A protein surface that mixes nonpolar side chains with charged ones poses a double problem: a binder must cover the oily parts while offering partners to the charges it screens from water. The site considered here, on a DUF4252 domain-containing protein from Fluviicola, is such a surface, mostly helical, with valines, alanines and tyrosines lying among arginines and acidic residues. The binder is a nanobody. All structures and effects on binding described here are computed, not measured.

Target sequence: MKKLIMMFVLSLASSFAFSQNSASISESQLKTGKSNGVYEFSVPESITAEKVDAVKGYYKDYFTVAFNESTDVLKVTLLKNEDSNLNVVNRLLVALDLRTISVGGENMTFQDMKDRYLK

Starting nanobody: QWQLVESGGGLVQAGGSLRLSCTASGFTDKIVDNAWYRQTAGNEREWVAFIMPDGMFIYAKSVKGRFTISRDNAKNTVYLQMNSLKPEDTAVYYCATFVYDTDQIDLREYWGQGTPVTVSS

Predicted complex (target, then binder):
């Protein structure tokens, strides 16, 4: 079934609300990730295994990436459970066109997610 | 402070070529990822091509083999070479720059104003 993508467009520094491809993660999954360095994001159906495979090798010094296309779960395992590796996850998500994070149904930036849930 | 200027759009016949340019200013000592997006009337802006600092690049399936993204760091310019253009490539093309500040945590997104491309059959 063809999925209807959100209709908002990422705006230039102006007032436009844009359609977000968001990665979703629960507060409990964030707590687990802070503890063990493993973060599981739910991603839109538009994210394919081919696309993940194309980008994941670029970040191999920071984390490993496993993608389950049948469940749409992107599992990121930090090589070291440190902020320096966690911060690079944001670059992976942006490369996948996932520019916001949804936590409990609320969209936020990666920095907001860290500030609110991982401090 | 950060400014992106696209150029190179226009009207072209199907099968033709265009080269888009995106010149940036204000970027210093930052990790910078660059992308091209496009938008047709009534639709979401769609991802077209992405390039990373080490020259790794990724393309949308619809343009792979026809479009080439590149970057000239000395000129702070990102290019999109579009070959074998089709009417369905008609869109406004936007360049995007994703700037990561200290510790790669502070993502800032910068977008150009767009350059129209029309491919006539």
């Amino acid at each position: 079934m063809k999925k209807l993508i959100m209709m908002f467009v990422l705006s230039l520094a102006s007032s436009f609300a844009f359609s977000q491809n968001s990665a979703s993660i629960s507060e409990s999954q964030l707590k687990t990730g802070k503890s063990n360095g493993v973060y599981e994001f739910s991603v839109p159906e538009s994210i394919t295994a081919e696309k993940v495979d194309a980008v994941k090798g670029y970040y191999k010094d920071y984390f490993t990436v496993a993608f389950n296309e049948s469940t749409d779960v992107l599992k990121v395992t930090l090589l070291k459970n440190e902020d320096s590796n966690l911060n690079v996850v944001n670059r992976l998500l942006v490369a996948l066109d996932l520019r916001t994070i949804s936590v409990g149904g609320e969209n936020m930036t990666f920095q907001d997610m860290k500030d609110r849930y991982l401090k | 402070q950060w400014q992106l200027v696209e150029s190179g759009g226009g009207l072209v016949q199907a099968g033709g070529s265009l080269r888009l340019s995106c010149t940036a200013s204000g970027f210093t000592d930052k990790i910078v990822d660059n992308a091209w997006y496009r938008q047709t009337a009534g639709n979401e802006r769609e991802w077209v091509a992405f390039i990373m600092p080490d020259g790794m690049f990724i393309y949308a399936k619809s343009v792979k083999g026809r479009f080439t993204i590149s970057r000239d760091n000395a000129k702070n310019t990102v290019y999109l070479q579009m070959n074998s253009l089709k009417p369905e490539d008609t869109a406004v093309y936007y360049c995007a720059t994703f700037v990561y500040d200290t510790d790669q945590i502070d993502l800032r997104e910068y977008w150009g104003q767009g350059t129209p491309v029309t491919v006539s059959s």

Numbering is sequential along each chain and follows no antibody scheme. At the outset, binder D33 and E109 form salt bridges with target R91 and R99, respectively. Each trial alters the parent sequence, meaning the best nanobody so far.

Trial 1 makes the substitution Y100→W in CDR3, where the tyrosine rests against target R91. Predicted binding is stronger. The tryptophan reaches target N90, R91 and V94, while the pose shifts and binder I31 leaves R91. The larger ring probably helps by covering more of the helix, and it is carried forward.

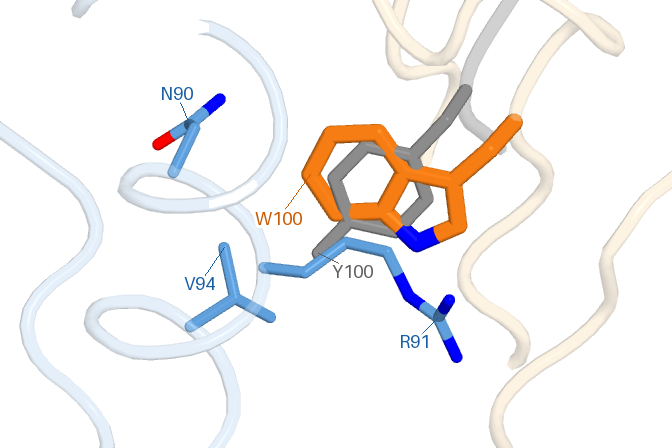
Y100→W beside target N90, R91 and V94, with the old side chain gray, the new one orange and target residues blue. In every panel, a dashed line is a polar contact in that particular model; a bond that most other predictions lack is treated as absent in the text.

Trial 2 combines I58→D in CDR2 with I105→S in CDR3. I58 lies against target A54 and V55, whereas I105 only grazes target N87 and Q111. The variant ranks far worse, and no reliable pose emerges. A carboxylate on a nonpolar patch is a plausible cause, although the two effects cannot be separated.

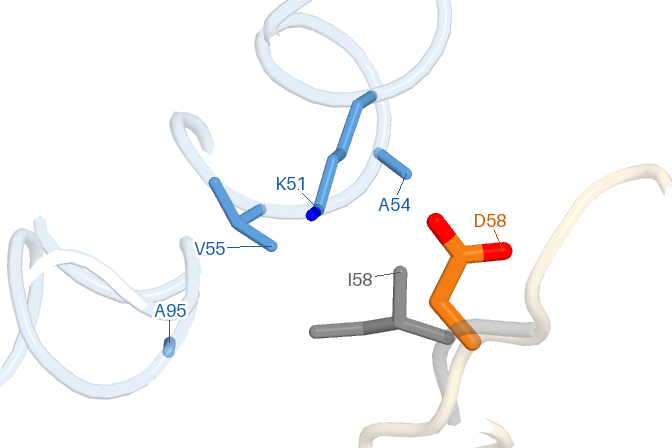
I58→D, overlaid on the parent's pose, with target K51, A54, V55 and A95.

Trial 3 pairs F98→M with I105→Y, replacing a CDR3 ring that contacts target V94 and R99 along with the same lightly engaged isoleucine. The pair is expected to hurt greatly. The nanobody cannot be placed with confidence, perhaps because it loses the flat ring at 98 or cannot accommodate one at 105.

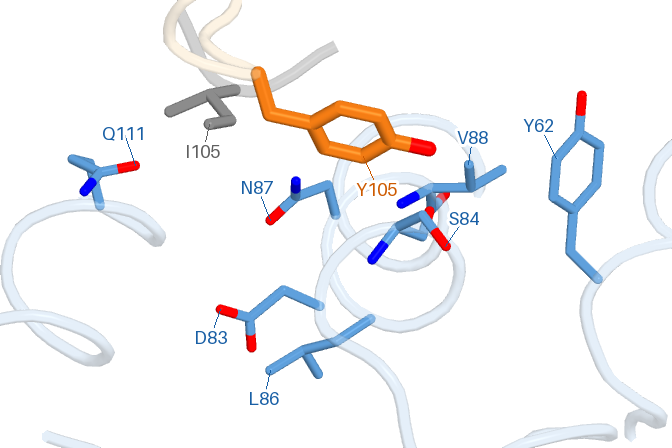
I105→Y, overlaid on the parent's pose, with target residues including Y62, N87, V88 and Q111.

Trial 4 introduces M52→N and I105→G. The CDR2 methionine lies against target Y58 and Y59, and I105 again offers only glancing contact. This variant is superior by the score and becomes the parent sequence. N52 brushes target Y58, Y59 and R91, G105 remains marginal, and binder M56 gains contact with target V55. Smaller side chains may let the loops settle, but neither substitution can be credited alone.

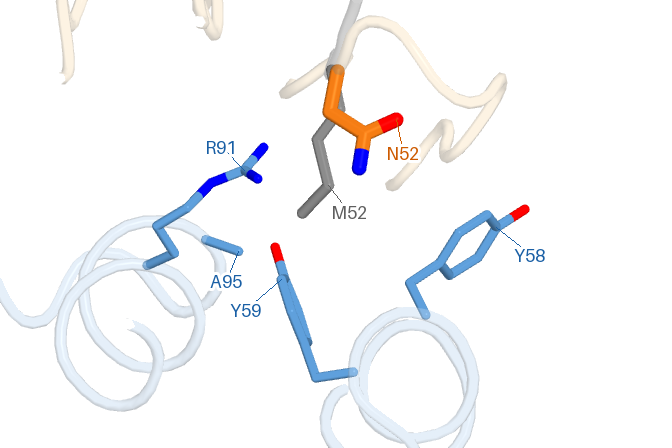
M52→N with target Y58, Y59, R91 and A95.

In trial 5, F98→L and W100→Q replace the two rings that together cover target N90, R91, V94 and R99. Predicted binding is much weaker. The nanobody adopts a different pose, with L98 against target R91 and Q100 hydrogen bonding to target Y62 and S84. This suggests that one or both rings help set the parent's orientation.

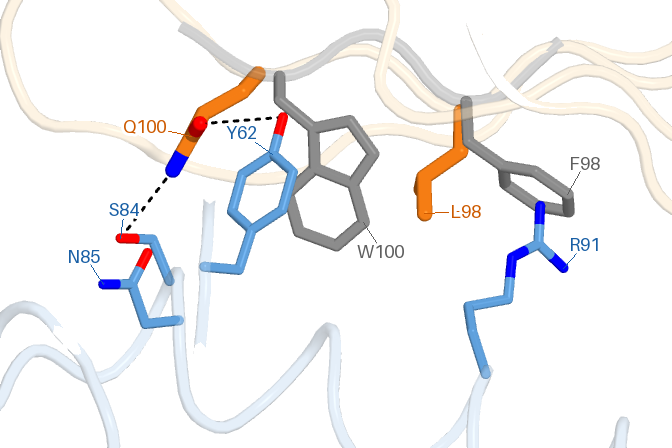
F98→L and W100→Q, with the parent overlaid on the new pose, near target Y62, S84, N85 and R91.

Trial 6 tests F98→K alone, changing the residue that meets target V94 and R99. It is expected to reduce affinity sharply, and it yields no dependable pose. Lysine removes the aromatic face and would bring a positive charge near an arginine, either of which could be costly.

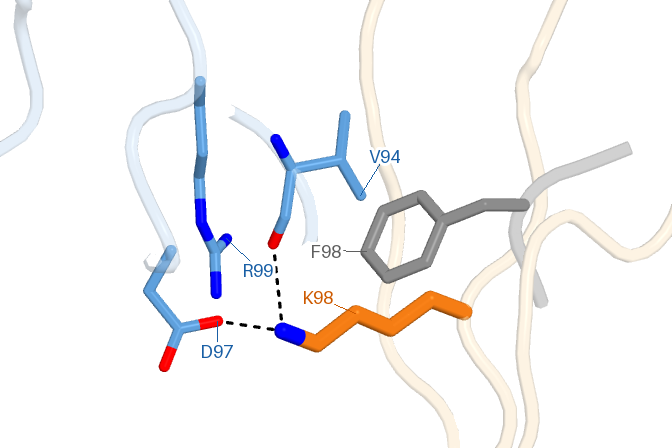
F98→K with target V94, D97 and R99.

Trial 7 makes F57→T in CDR2 and G105→K. F57 has no steady contact with the target, and G105 skims target N87 and Q111. The variant ranks better, so both substitutions join the parent sequence. K105 rests on target N87, and binder Q104 gains a hydrogen bond to target Y62. T57 lightly touches target A54, which binder I58 releases. The added CDR3 contacts may explain the gain, though each substitution's share is unknown.

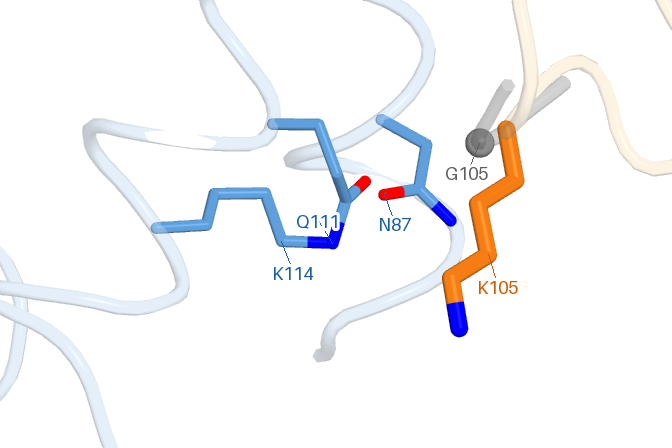
G105→K with target N87, Q111 and K114.

Trial 8 introduces W100→R and Q104→R. W100 covers target N90, R91 and V94, while Q104 hydrogen bonds to target Y62 and R91 and leans on V88. The result is far inferior by the score. In a shifted pose, R100 sits close to target R91, R104 hardly reaches target N87, and binder K105 loses its contact there. Charge repulsion probably compounds the loss of packing and hydrogen bonds.

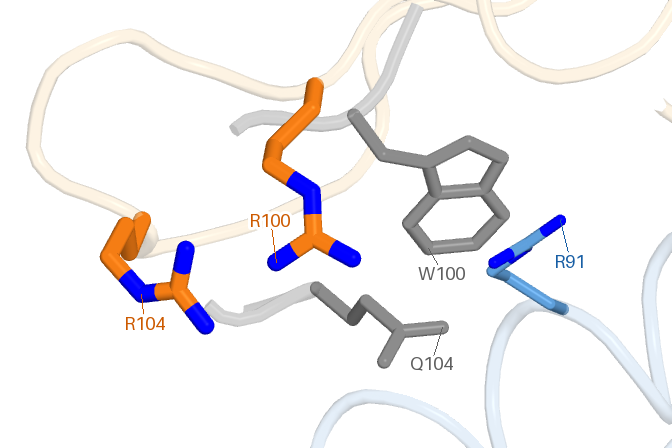
W100→R and Q104→R near target R91, with the parent overlaid on the new pose.

Trial 9 couples N52→F with E109→D. In this parent, N52 contacts target Y58 and E109, in CDR3, pairs with target R99. Predicted binding is far weaker. Yet F52 meets target Y58, Y59 and A95, and D109 keeps the salt bridge, so the local contacts do not explain the result. Losses elsewhere may matter: binder M56 leaves target V55, and binder Q104 leaves target Y62 and V88.

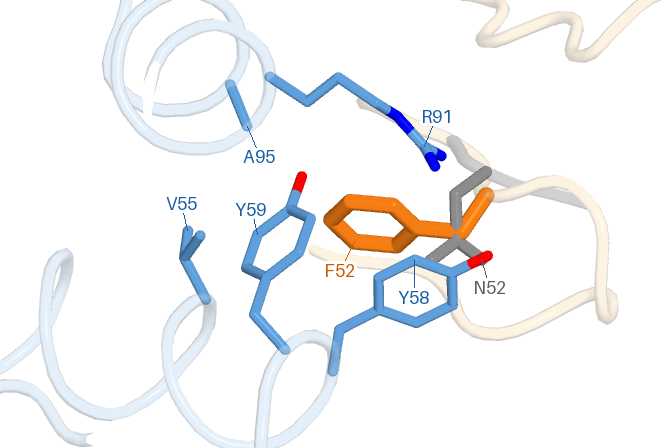
N52→F with target V55, Y58, Y59, R91 and A95.

In trial 10, M56→F changes a CDR2 residue lying on target V55, and F98→L changes the ring against target V94 and R99. Together they are expected to hurt severely, and the pose becomes uncertain. Crowding at 56 is possible, but the result also fits the poor showing of earlier variants lacking F98.

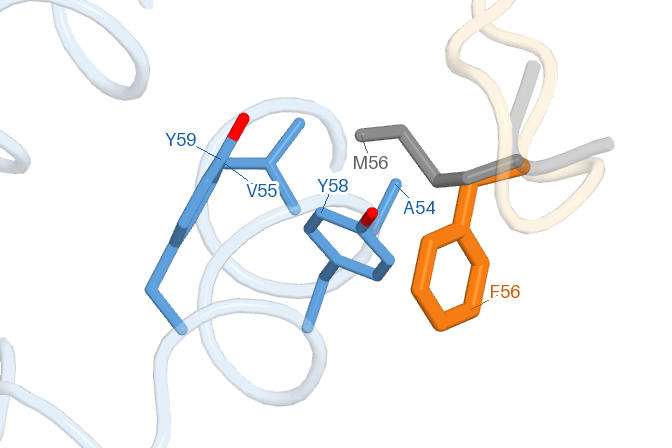
M56→F, overlaid on the parent's pose, with target A54, V55, Y58 and Y59.

Trial 11 combines D33→P, at the CDR1 salt bridge to target R91, with N52→G, at the contact with target Y58. The variant ranks much worse and has no trustworthy pose. Losing the charge pair is a likely contributor, although proline and glycine could also alter the loop backbones.

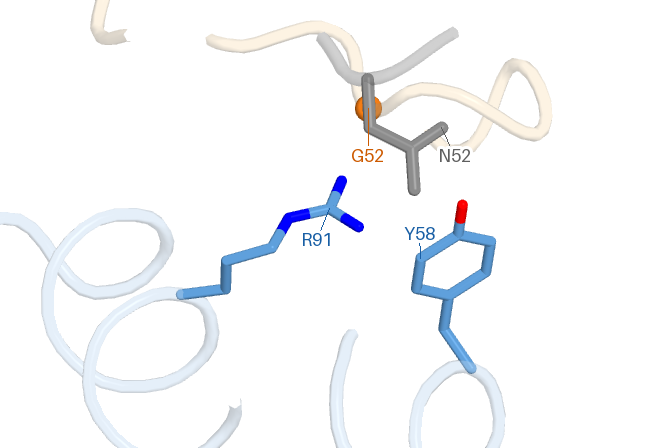
N52→G, overlaid on the parent's pose, with target Y58 and R91.

Trial 12 makes P53→Q at a CDR2 position that just brushes target R91. Predicted binding is essentially unchanged, and the parent sequence stays. Glutamine makes the same faint contact, so this side chain probably contributes little.

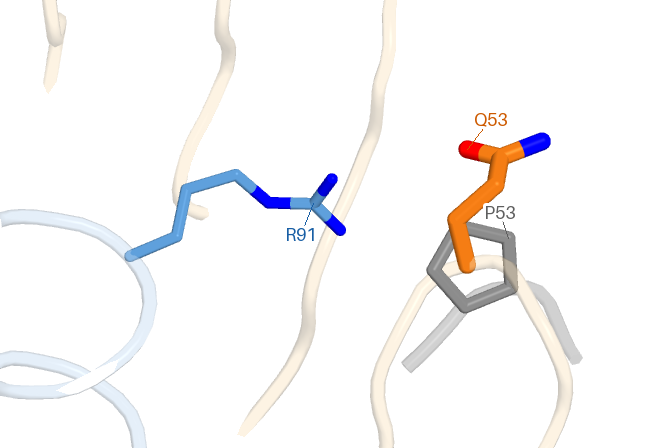
P53→Q with target R91.

Trial 13 joins D54→W with I58→Q in CDR2. D54 lies against target Y58 and hydrogen bonds to it, while I58 fits among target K51, V55 and A95. The pair is expected to reduce affinity greatly. W54 contacts target Y58 and R91 without that hydrogen bond. Q58 still meets target K51 and V55 and bonds to the K51 backbone, but loses A95. The new contacts apparently do not repay the lost ones.

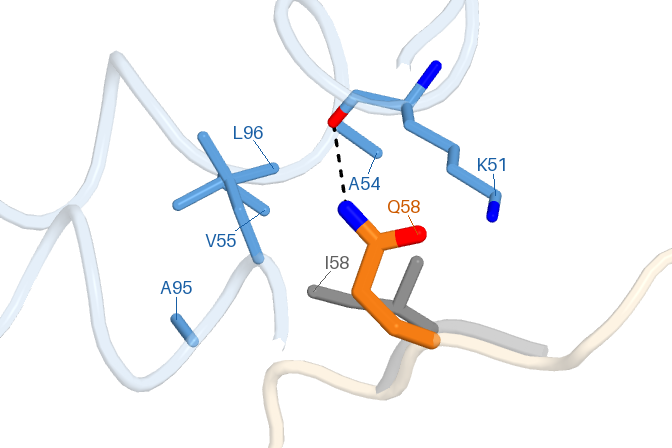
I58→Q with target K51, A54, V55, A95 and L96.

Trial 14 applies E109→Y to the salt-bridge partner of target R99. By the score, the variant is markedly inferior. Tyrosine lies against target V94 and R99 and hydrogen bonds to the R99 backbone. The pose shifts, and despite some gains elsewhere, binder F98 loses target R99 and binder W100 loses target N90 and R91. The glutamate thus seems both to balance a charge and to hold these rings in register.

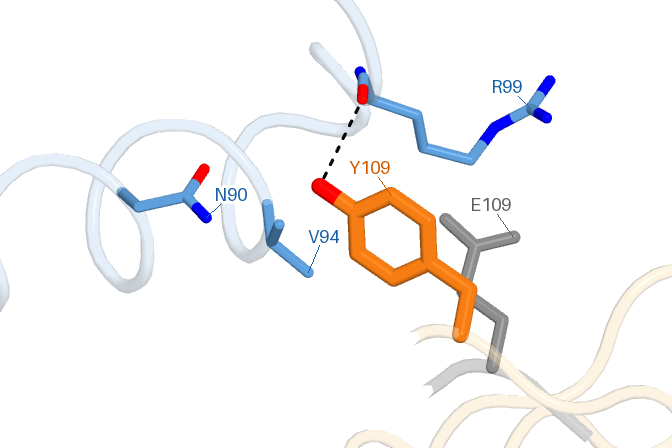
E109→Y with target N90, V94 and R99.

Trial 15 makes F98→N, opposite target V94 and R99, and Q104→T, opposite target Y62, V88 and R91. This variant ranks far worse, with no reliable placement. Asparagine lacks the broad nonpolar face, and threonine may be too short to make glutamine's hydrogen bonds.

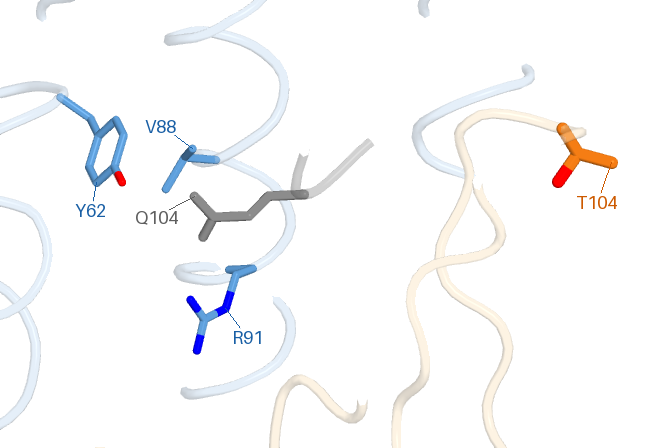
Q104→T, overlaid on the parent's pose, with target Y62, V88 and R91.

Trial 16 tests N52→W at the contact with target Y58. It ranks about level with the parent sequence and is not carried forward. Tryptophan touches target V55, Y58 and Y59 and hydrogen bonds to Y59, but binder M56 and I58 both lose V55, so gains and losses may cancel. This tolerance of a large ring hints that bulk at 52 alone does not explain trial 9.

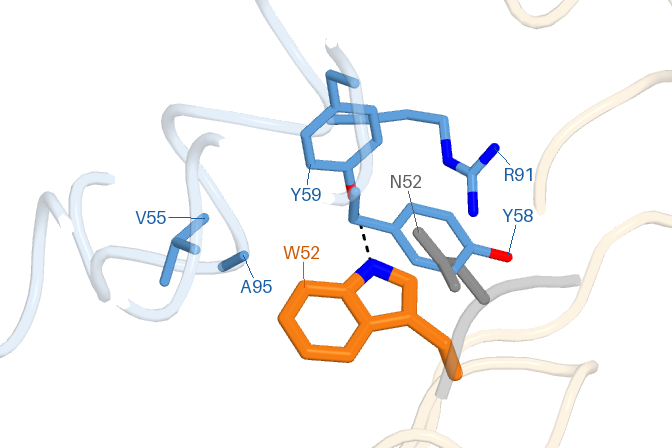
N52→W with target V55, Y58, Y59, R91 and A95.

Trial 17 makes W100→N, replacing the ring that spans target N90, R91 and V94. Predicted binding is weaker. Asparagine only grazes R91, and binder K105 loses target N87, although binder L107 picks up target V94. As in trial 1, broad coverage from position 100 appears to help.

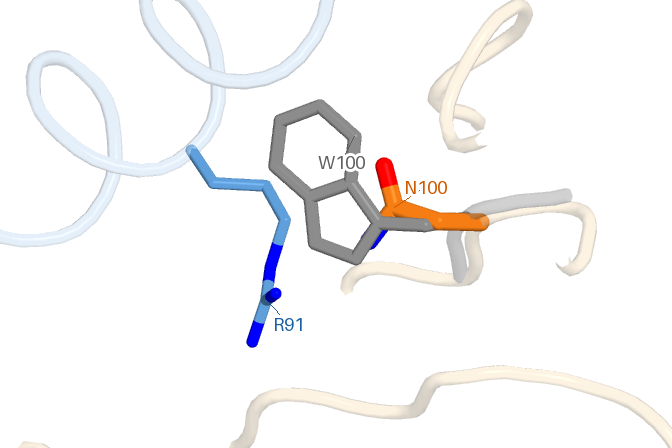
W100→N near target R91, with the parent overlaid on the new pose.

The best design overall is that of trial 7, carrying M52→N, F57→T, Y100→W and I105→K. It ranks far better than the starting nanobody, and its interface is predicted with confidence.

Final nanobody: QWQLVESGGGLVQAGGSLRLSCTASGFTDKIVDNAWYRQTAGNEREWVAFINPDGMTIYAKSVKGRFTISRDNAKNTVYLQMNSLKPEDTAVYYCATFVWDTDQKDLREYWGQGTPVTVSS

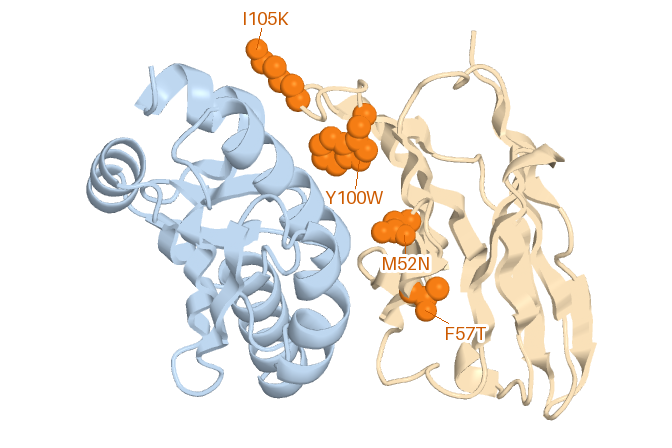
The final complex, with the target pale blue, the binder pale orange and the side chains that differ from the start as orange spheres.

Against this target, the predictions favor a binder that meets each of the two arginines with an acid and an aromatic ring: binder D33 and W100 for target R91, and binder E109 and F98 for target R99, with both rings sharing target V94. Around this core, they favor nonpolar side chains at binder 56 and 58 against target V55, and hydrogen bonds from binder D54, Q104 and framework Y37 to target Y58, Y62 and D97, respectively. These outer positions, like D33, are never varied alone, so their individual roles are less certain.

Binder positions 52, 53, 57 and 105 allow some variation. The predictions argue against giving up the rings at 98 and 100, placing positive charge beside the target's arginines, or disturbing the salt bridges, and more tentatively against making position 58 polar. Added contacts are not expected to help when they come at the expense of this core.